Mutations in an antibody Fv designed against the sulfur carrier protein ThiS

The starting design is a 225-residue antibody Fv, modelled against a strand, a helix and the adjoining loops of the sulfur carrier protein ThiS from Enterobacterales. All structures, and all judgments of whether a mutation strengthens, weakens or preserves binding, are computed rather than measured.

Target sequence: MKITVNGDEITQAEATTVLRLLEKLALNAPGTALALNASILPRTQWEHHALRDGDELVIFQAIAGG

Starting design: VH: QVQLQQSGTELKKPGASVKISCKATGYTVTSKYIEWIKQRPGHGLEWIGEIYAGGGIINYNENFKGKATFTANTSSNTVYMQLSSLTSEDSAVYYCAREGESNRLDYWGQGTLVTVSA VL: DIVMTQSQKFMSTSVGDRVSVTCKASQNIGRALAWYQEKPGQSPKTLIYSISTRHSGVPDRFTGSASGTDFTLTITNVQSEDLAEYFCQQVYSTPETFGGGTKLEIK

Here is the predicted structure of the unmutated complex.
């Protein structure tokens, strides 16, 4: 399965979840936000959302107030 | 206590097959990925693939497609790897390891030595 | 496939020293790098993941760092129990790949 993460194409196992991918990439810190195919995917959905071939992820750190 | 117990040492002839078991205790095997890793002396470690029995997900390293087959018996809390058409290149220690919550291997089996000789 | 190269196959050091084990990735892997320790007669165990995060129970004398695609495991105040083989692994892109290993010998 090929997906794009912040413009970089990577190969991942079929049916891997968003959470599992973000953990592998160390992009799951508190305050992290995700757009999947140009739509925000809430953090509460990451654990169960399976990625599909061709998915485009934009991952960014939201600035957390102290 | 989380433990992964692997089956014992195997001595095989070329062309045979072997089935290695990995029995989980202390957690339900369907709840985590199990990864299989090959270690040959002087060759380091190779990722063979992974199984997530709870989701019916199996992924193989392309280099092991046709060589390795993963199965599970959830009633016995056990996963298996079968290696087919054994050659001397398959002589190695094989590990099963559990993927933890940080997506890193947190528990490893004790290893299973497979020796293939004519 | 992403190649992980550990150019030093053997290293020798003494108790109390500082030693660095190096690993080079053949392409960008972001932060998706782990280090494993395999002591004689034991299964491997995870030392460090995400370049620099220590796994639970790992002493703080083990640290990880990176510069581009060059990754380093540093052991300060080396102890006799650090006699082991050390492996890096990338988990950025499948297949996940390991370095060839570095055997650390304690004099």
């Amino acid at each position: 399965m090929k997906i794009t993460v912040n413009g970089d194409e990577i190969t991942q196992a079929e049916a891997t979840t968003v959470l599992r991918l973000l953990e592998k990439l160390a992009l799951n810190a508190p305050g992290t936000a995700l757009a999947l195919n140009a739509s925000i995917l809430p953090r509460t959905q990451w654990e169960h959302h399976a990625l599909r071939d061709g998915d485009e992820l934009v991952i960014f750190q939201a600035i957390a107030g102290g | 206590q989380v433990q992964l117990q692997q089956s014992g040492t195997e001595l095989k002839k070329p062309g045979a097959s072997v089935k290695i078991s990995c029995k989980a205790t202390g957690y339900t095997v369907t709840s985590k990925y199990i990864e299989w890793i090959k270690q040959r002396p002087g060759h380091g470690l190779e990722w063979i693939g992974e199984i997530y029995a709870g989701g019916g997900i199996i992924n193989y390293n392309e280099n092991f497609k046709g060589k390795a087959t993963f199965t599970a018996n959830t009633s016995s809390n056990t996963v298996y790897m079968q290696l087919s058409s054994l050659t001397s290149e398959d002589s190695a220690v094989y590990y099963c390891a559990r993927e933890g919550e940080s997506n890193r291997l947190d528990y490893w089996g004790q290893g299973t030595l497979v020796t293939v000789s004519a | 496939d992403i190649v992980m190269t550990q150019s030093q196959k053997f290293m020798s050091t003494s108790v109390g020293d500082r030693v660095s084990v190096t690993c080079k990735a053949s392409q960008n892997i972001g932060r998706a790098l782990a280090w494993y320790q395999e002591k004689p007669g034991q299964s491997p165990k995870t030392l460090i993941y995400s370049i620099s995060t220590r796994h639970s129970g790992v002493p703080d004398r083990f640290t990880g760092s990176a510069s581009g695609t060059d990754f380093t495991l540093t052991i300060t105040n080396v102890q006799s129990e650090d006699l082991a083989e050390y492996f890096c692994q990338q988990v950025y892109s499948t297949p996940e790949t390991f370095g060839g290993g570095t055997k650390l010998e304690i004099k």

Numbering is sequential along each chain and follows no antibody scheme. Binder residues carry the prefix VH or VL, and residues without a prefix belong to the target.

On the target helix, Arg20 forms salt bridges with VH Glu50 and VH Glu99 and rests against VH Tyr33. Lys24 pairs with VL Glu96 and touches VL Val91, while VH Asn103 lies against Glu23 and Lys24 and hydrogen bonds to the Arg20 backbone. CDR-L3 follows the target strand: VL Tyr92 hydrogen bonds to Asp8 and Gln12 and contacts Ile10 and Leu25, and VL Ser93 and VL Thr94 bond to the Thr11 backbone. In CDR-H2, VH Ile57 and VH Asn59 meet the loop from Ala13 to Ala15. In CDR-L1, VL Arg31 and VL Ala32 cover Ala26 and Leu25, respectively. Each variant is made from the best design so far, called the template, and compared with it.

With VL I29K, predicted binding weakens. Neither side chain at this CDR-L1 position makes a lasting contact with the target, yet VH Asn59 loses its bond to Glu14, and the contacts of VH Asn103 with Glu23 and VL Val91 with Lys24 disappear. Isoleucine may support the loop from within, a role poorly suited to a charged lysine. The template is unchanged.

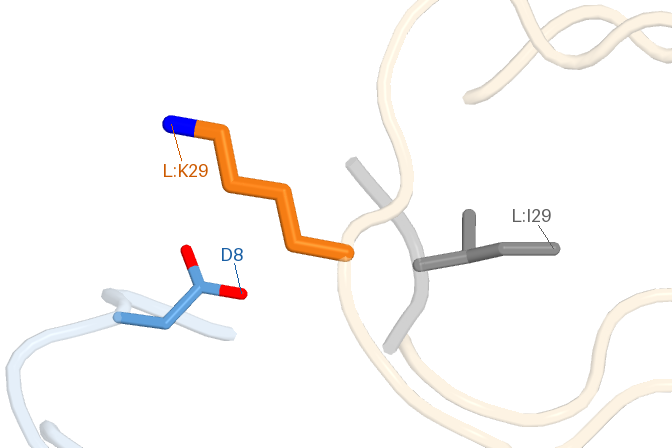
VL I29K near target Asp8, with the earlier binder overlaid on the new pose, the old side chain in gray, the new one in orange and the target in blue. In every panel, a dashed line is a polar contact in that particular model; the text goes by what most predictions agree on, which may be fewer bonds.

Versus the template, the variant carrying VH G55E, VH S102N and VL R31F is predicted to bind about equally well. VH position 55 stays clear of the target, and VH Asn102 only grazes Glu23 and Asn28. VL Phe31 brushes Leu25 and Ala26, whereas arginine sat against Ala26, so the aromatic ring finds little new surface. None of the mutations is kept.

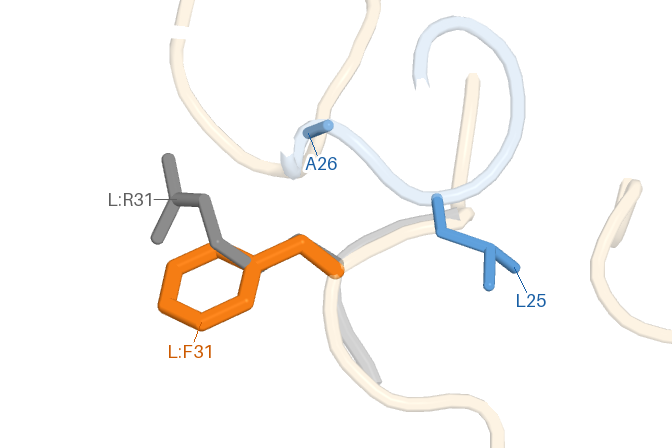
VL R31F beside target Leu25 and Ala26.

According to the prediction, combining VH E99L, VH E101S and VL I29K makes the binder far worse at holding the target. The complex cannot be modelled reliably, leaving the new contacts unknown. Of the replaced residues, only VH Glu99 steadily engages the target, so its lost salt bridge to Arg20 is a plausible cause, although VL I29K is also unfavorable alone.

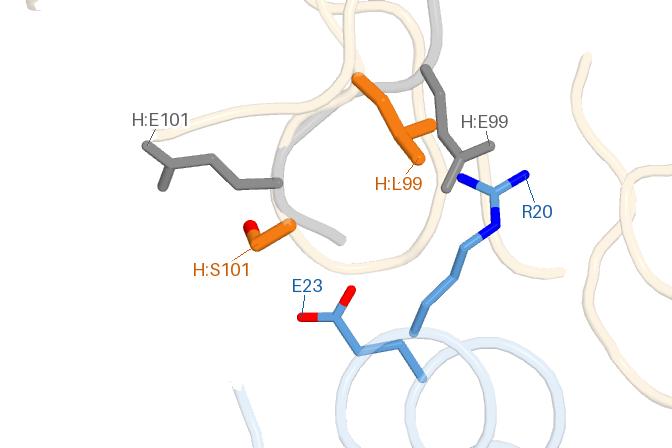
VH E99L and VH E101S with target Arg20 and Glu23.

For VH E99L alone, computed binding goes down sharply. Again no dependable pose emerges, so this CDR-H3 mutation is sufficient for a large loss. Leucine can neither balance the charge of Arg20 nor accept its hydrogen bonds, and the remaining acid, VH Glu50, apparently cannot compensate.

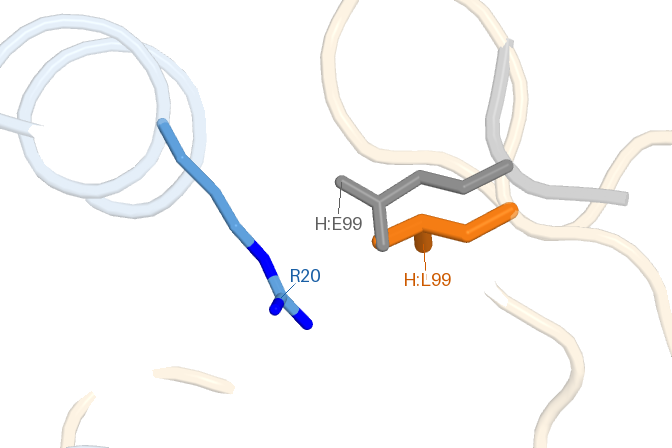
VH E99L with target Arg20.

The variant with VH N59T, VL S50T and VL T94R has a much lower predicted affinity than the template, and its placement is uncertain. In the template, VH Asn59 and VL Thr94 bond to the target backbone, while VL Ser50 in CDR-L2 only skims Ala26. A new arginine near Arg20 and Lys24 could be repelled, but the effects of the three mutations cannot be separated.

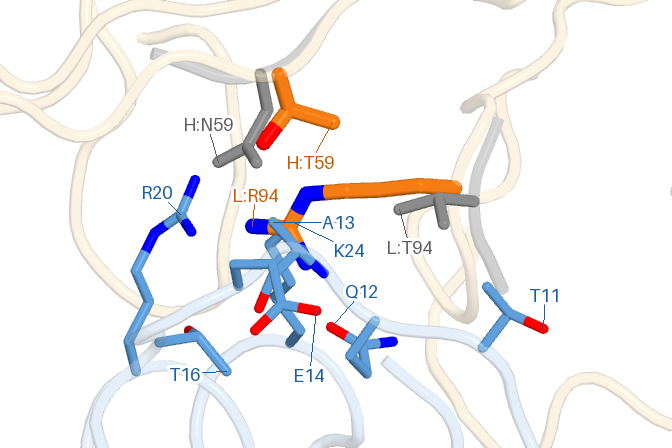
VL T94R and VH N59T, overlaid on the template pose, with target Thr11 to Glu14, Arg20 and Lys24.

With VH N59R, modelled binding weakens greatly. The original asparagine lies against Ala13 and bonds to the Glu14 backbone, whereas the variant has no trustworthy bound arrangement. Arginine may be too long for this site, and it brings positive charge toward a basic part of the target. The starting design remains the template.

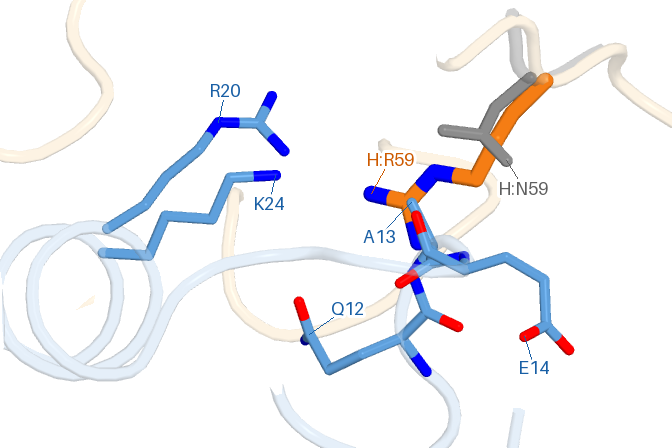
VH N59R, overlaid on the template pose, with target Gln12 to Glu14, Arg20 and Lys24.

Versus the template, VL T94Y is expected to bind about as well. Tyrosine preserves the backbone-to-backbone bond with Thr11 but gives up the bond made by the threonine side chain. In exchange, it spreads over Thr11, Gln12 and Ala13 and hydrogen bonds to Arg20, while VL Tyr92 gains packing against Asp8. The gains and losses seem to cancel, and the mutation is not retained.

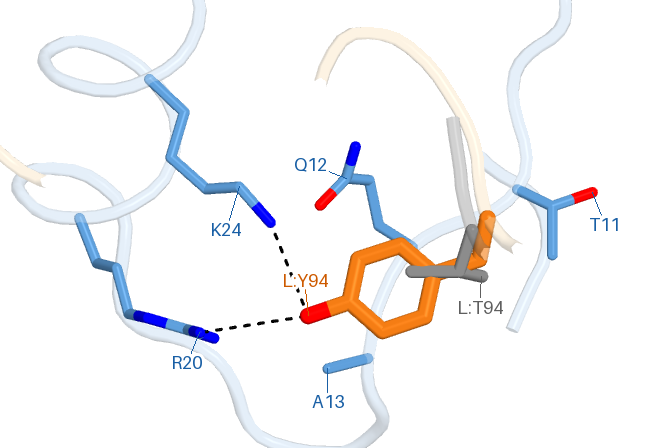
VL T94Y with target Thr11 to Ala13, Arg20 and Lys24.

According to the prediction, VL T94D makes the binder better at holding the target. Aspartate keeps the main-chain bond to Thr11, loses the side-chain bond and rests against Thr11 in place of Gln12. VL Tyr92 gains packing against Asp8 and VL Ser93 against Ile10, although VH Asn59 loses its bond to Glu14. A closer fit of CDR-L3 may be responsible, as may attraction to nearby Lys24, though no new salt bridge appears. This variant becomes the template.

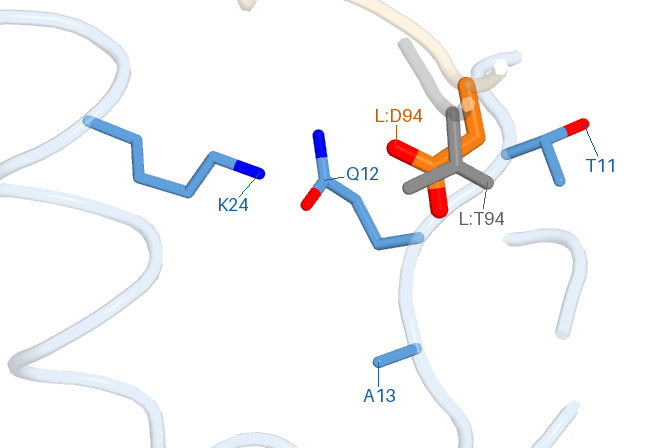
VL T94D with target Thr11 to Ala13 and Lys24.

For VH G55E, predicted binding stays about where it was. Neither glycine nor glutamate at this CDR-H2 position engages the target consistently, which probably explains why the added charge matters little. Glycine is retained.

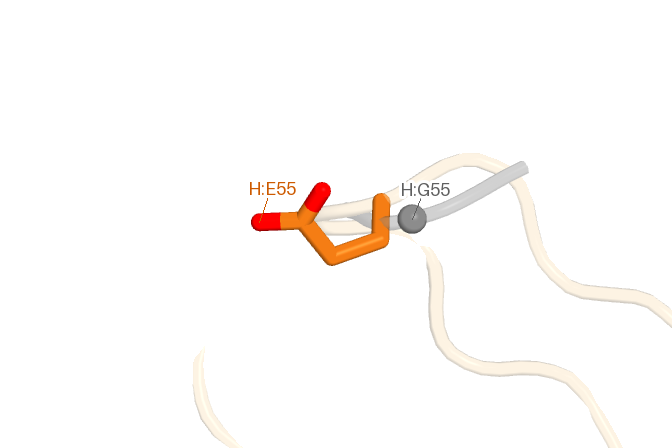
VH G55E, with no target residue close enough to be drawn.

The variant combining VH I57L, VH S102G and VL R31M has a higher computed affinity than the template. The contacts do not explain the gain: VH Leu57 still covers Ala15, VH Gly102 still only grazes Glu23, and VL Met31 still lies against Ala26. Leucine and methionine suit the small nonpolar surfaces of alanines, and glycine may ease the turn of CDR-H3, but no single mutation can be credited. All three join VL T94D in the new template.

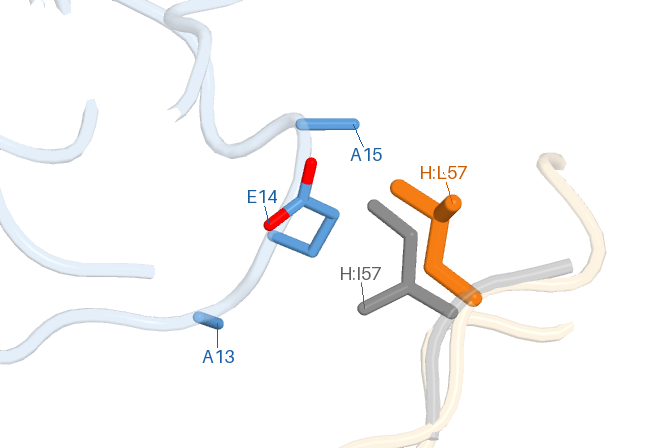
VH I57L beside target Ala13, Glu14 and Ala15.

With VH N59I, VH E99G and VL S50D, predicted binding weakens severely, and the Fv cannot be placed with confidence. In the template, these positions respectively contact Ala13, pair with Arg20 and skim Ala26. Removal of the VH Glu99 carboxylate could account for the loss, as it seems to in VH E99L, but the other mutations may contribute.

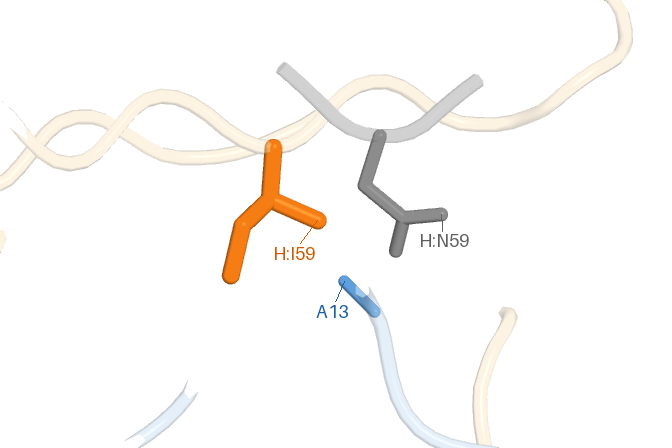
VH N59I with target Ala13.

Versus the template, the combination of VH Y33H, VL A32Y and VL Y92H is predicted to bind far worse. It yields no reliable pose. Histidine offers a smaller, more polar ring where VH Tyr33 meets Arg20 and where VL Tyr92 meets Ile10 and Leu25. Tyrosine in place of VL Ala32 may also crowd Leu25. Any of these could be at fault.

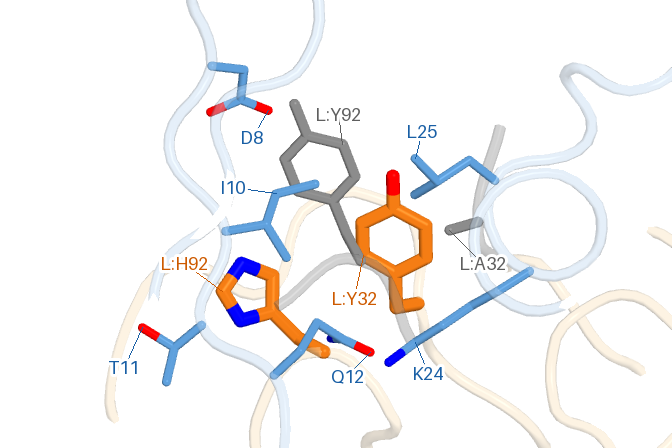
VL Y92H and VL A32Y with target Asp8, Ile10 to Gln12, Lys24 and Leu25.

According to the prediction, VH Y33T, VH N103D and VL Y92M together make the binder much worse at holding the target. The new contacts are unresolved. Two aromatic rings leave the interface, along with the hydroxyl that bonds to Asp8, and an acid replaces VH Asn103 beside Lys24 and the like-charged Glu23. The share of each mutation is unknown.

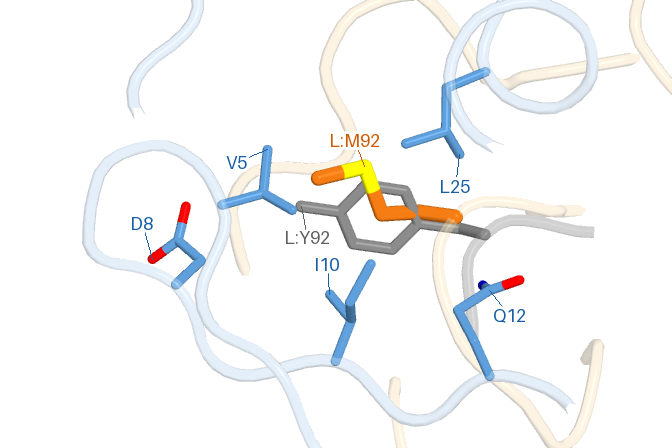
VL Y92M with target Val5, Asp8, Ile10, Gln12 and Leu25.

For VH L57F, modelled binding goes down. Phenylalanine lies against Ala15 just as leucine does, so the contacts give no clear reason. A larger, rigid ring may fit this small patch less comfortably than an aliphatic side chain. Leucine stays in the template.

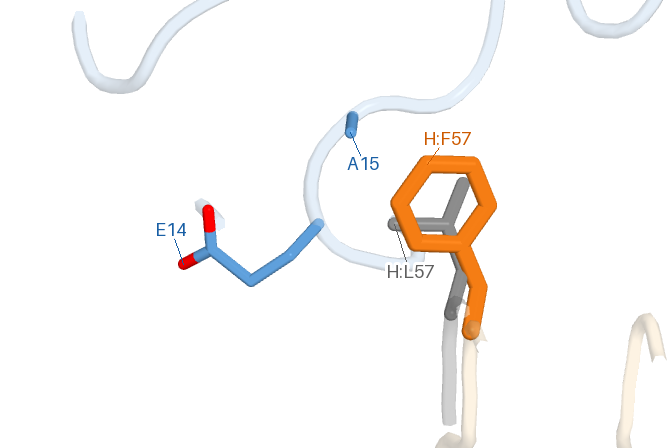
VH L57F beside target Glu14 and Ala15.

Variant VL Y92K has a far lower predicted affinity than the template. Lysine forms a salt bridge with Asp8 in place of the tyrosine's hydrogen bond and packing, still touches Ile10 and Leu25, and keeps the main-chain bond to Gln12. The likely inference is that this partly hydrophobic site needs the broad tyrosine ring, for which a thin, flexible chain is a poor substitute even when its charge is paired.

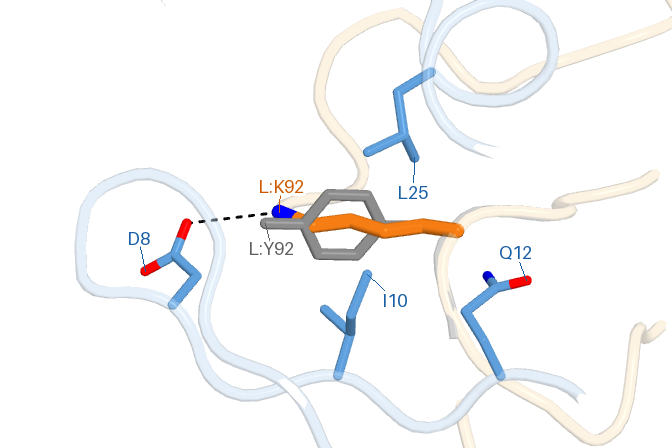
VL Y92K with target Asp8, Ile10, Gln12 and Leu25.

With VH L57D, computed binding weakens. Where leucine rests on Ala15, aspartate makes only glancing contact with Glu14 and Ala15. The loss probably reflects reduced nonpolar packing, perhaps with repulsion from Glu14. The template is unchanged.

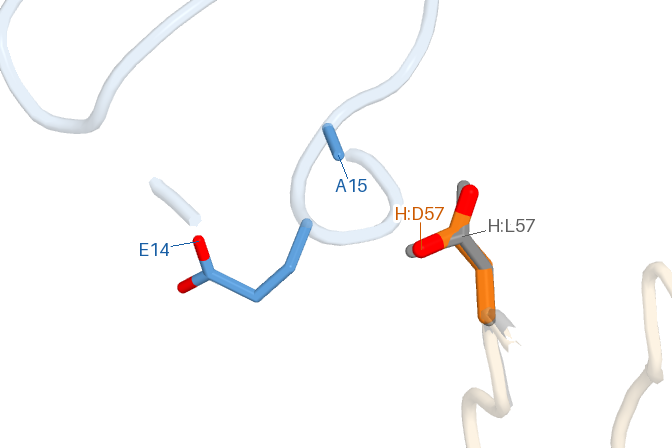
VH L57D beside target Glu14 and Ala15.

Versus the template, the variant with VH Y33W, VH E101S and VL D94T is expected to bind far worse. VH Trp33 still lies against Arg20, and VH position 101 remains out of steady contact. VL Thr94 recovers its side-chain bond to Thr11 and VH Asn103 bonds to the Arg20 backbone, but VL Tyr92 and VL Ser93 lose their packing against Asp8 and Ile10, respectively. Reversing the favorable VL T94D probably contributes, though the VH mutations may also carry a cost. The variant is not kept.

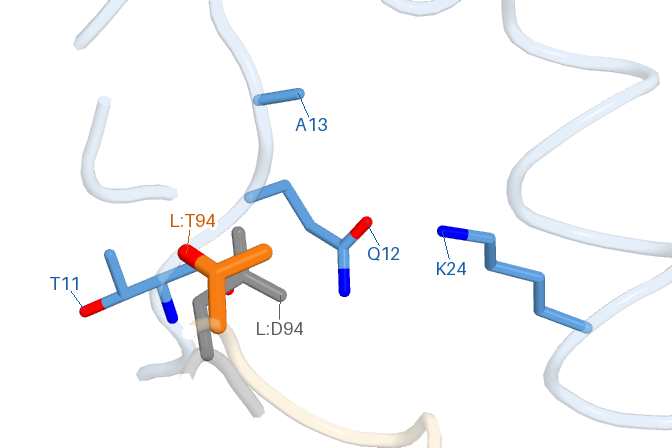
VL D94T with target Thr11 to Ala13 and Lys24.

The best design overall carries VH I57L, VH S102G, VL R31M and VL T94D. It is predicted to bind far better than the starting design, and its interface is modelled with confidence.

Final design: VH: QVQLQQSGTELKKPGASVKISCKATGYTVTSKYIEWIKQRPGHGLEWIGEIYAGGGLINYNENFKGKATFTANTSSNTVYMQLSSLTSEDSAVYYCAREGEGNRLDYWGQGTLVTVSA VL: DIVMTQSQKFMSTSVGDRVSVTCKASQNIGMALAWYQEKPGQSPKTLIYSISTRHSGVPDRFTGSASGTDFTLTITNVQSEDLAEYFCQQVYSDPETFGGGTKLEIK

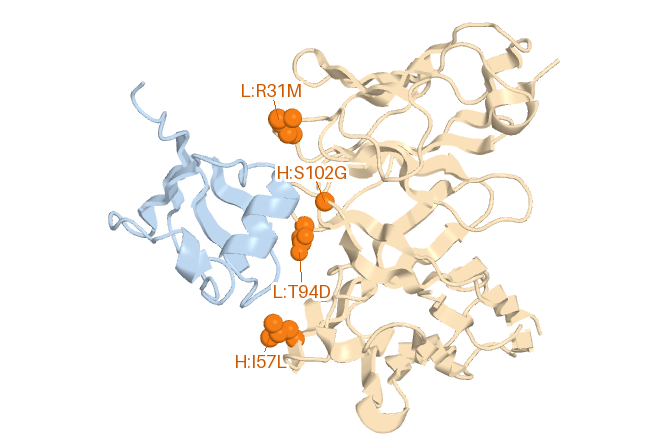
The final complex, with the target in pale blue, the binder in pale orange and the side chains that differ from the start as orange spheres.

The predictions favor a binder that meets the basic residues of the ThiS helix with acids: VH Glu50 and VH Glu99 at Arg20, flanked by VH Tyr33, and VL Glu96 at Lys24, flanked by VL Val91 and VH Asn103. Along the strand, they favor tyrosine at VL 92, spanning Asp8, Ile10 and Leu25, and backbone pairing with Thr11 at VL 94, where aspartate does better than threonine and tyrosine offers no gain. At the edges, the best design covers Ala15 and Ala26 with flexible nonpolar side chains, VH Leu57 and VL Met31, although their benefit is seen only together with VH Gly102.

The changes to avoid, according to the same predictions, are removal of the acid at VH 99, lysine at VL 92 or VL 29, arginine at VH 59, and phenylalanine or aspartate at VH 57. Replacements of VH Tyr33 also fare badly, but are tested only in combination. An added hydrogen bond or salt bridge does not by itself improve predicted binding, and it should be weighed against the contacts it displaces.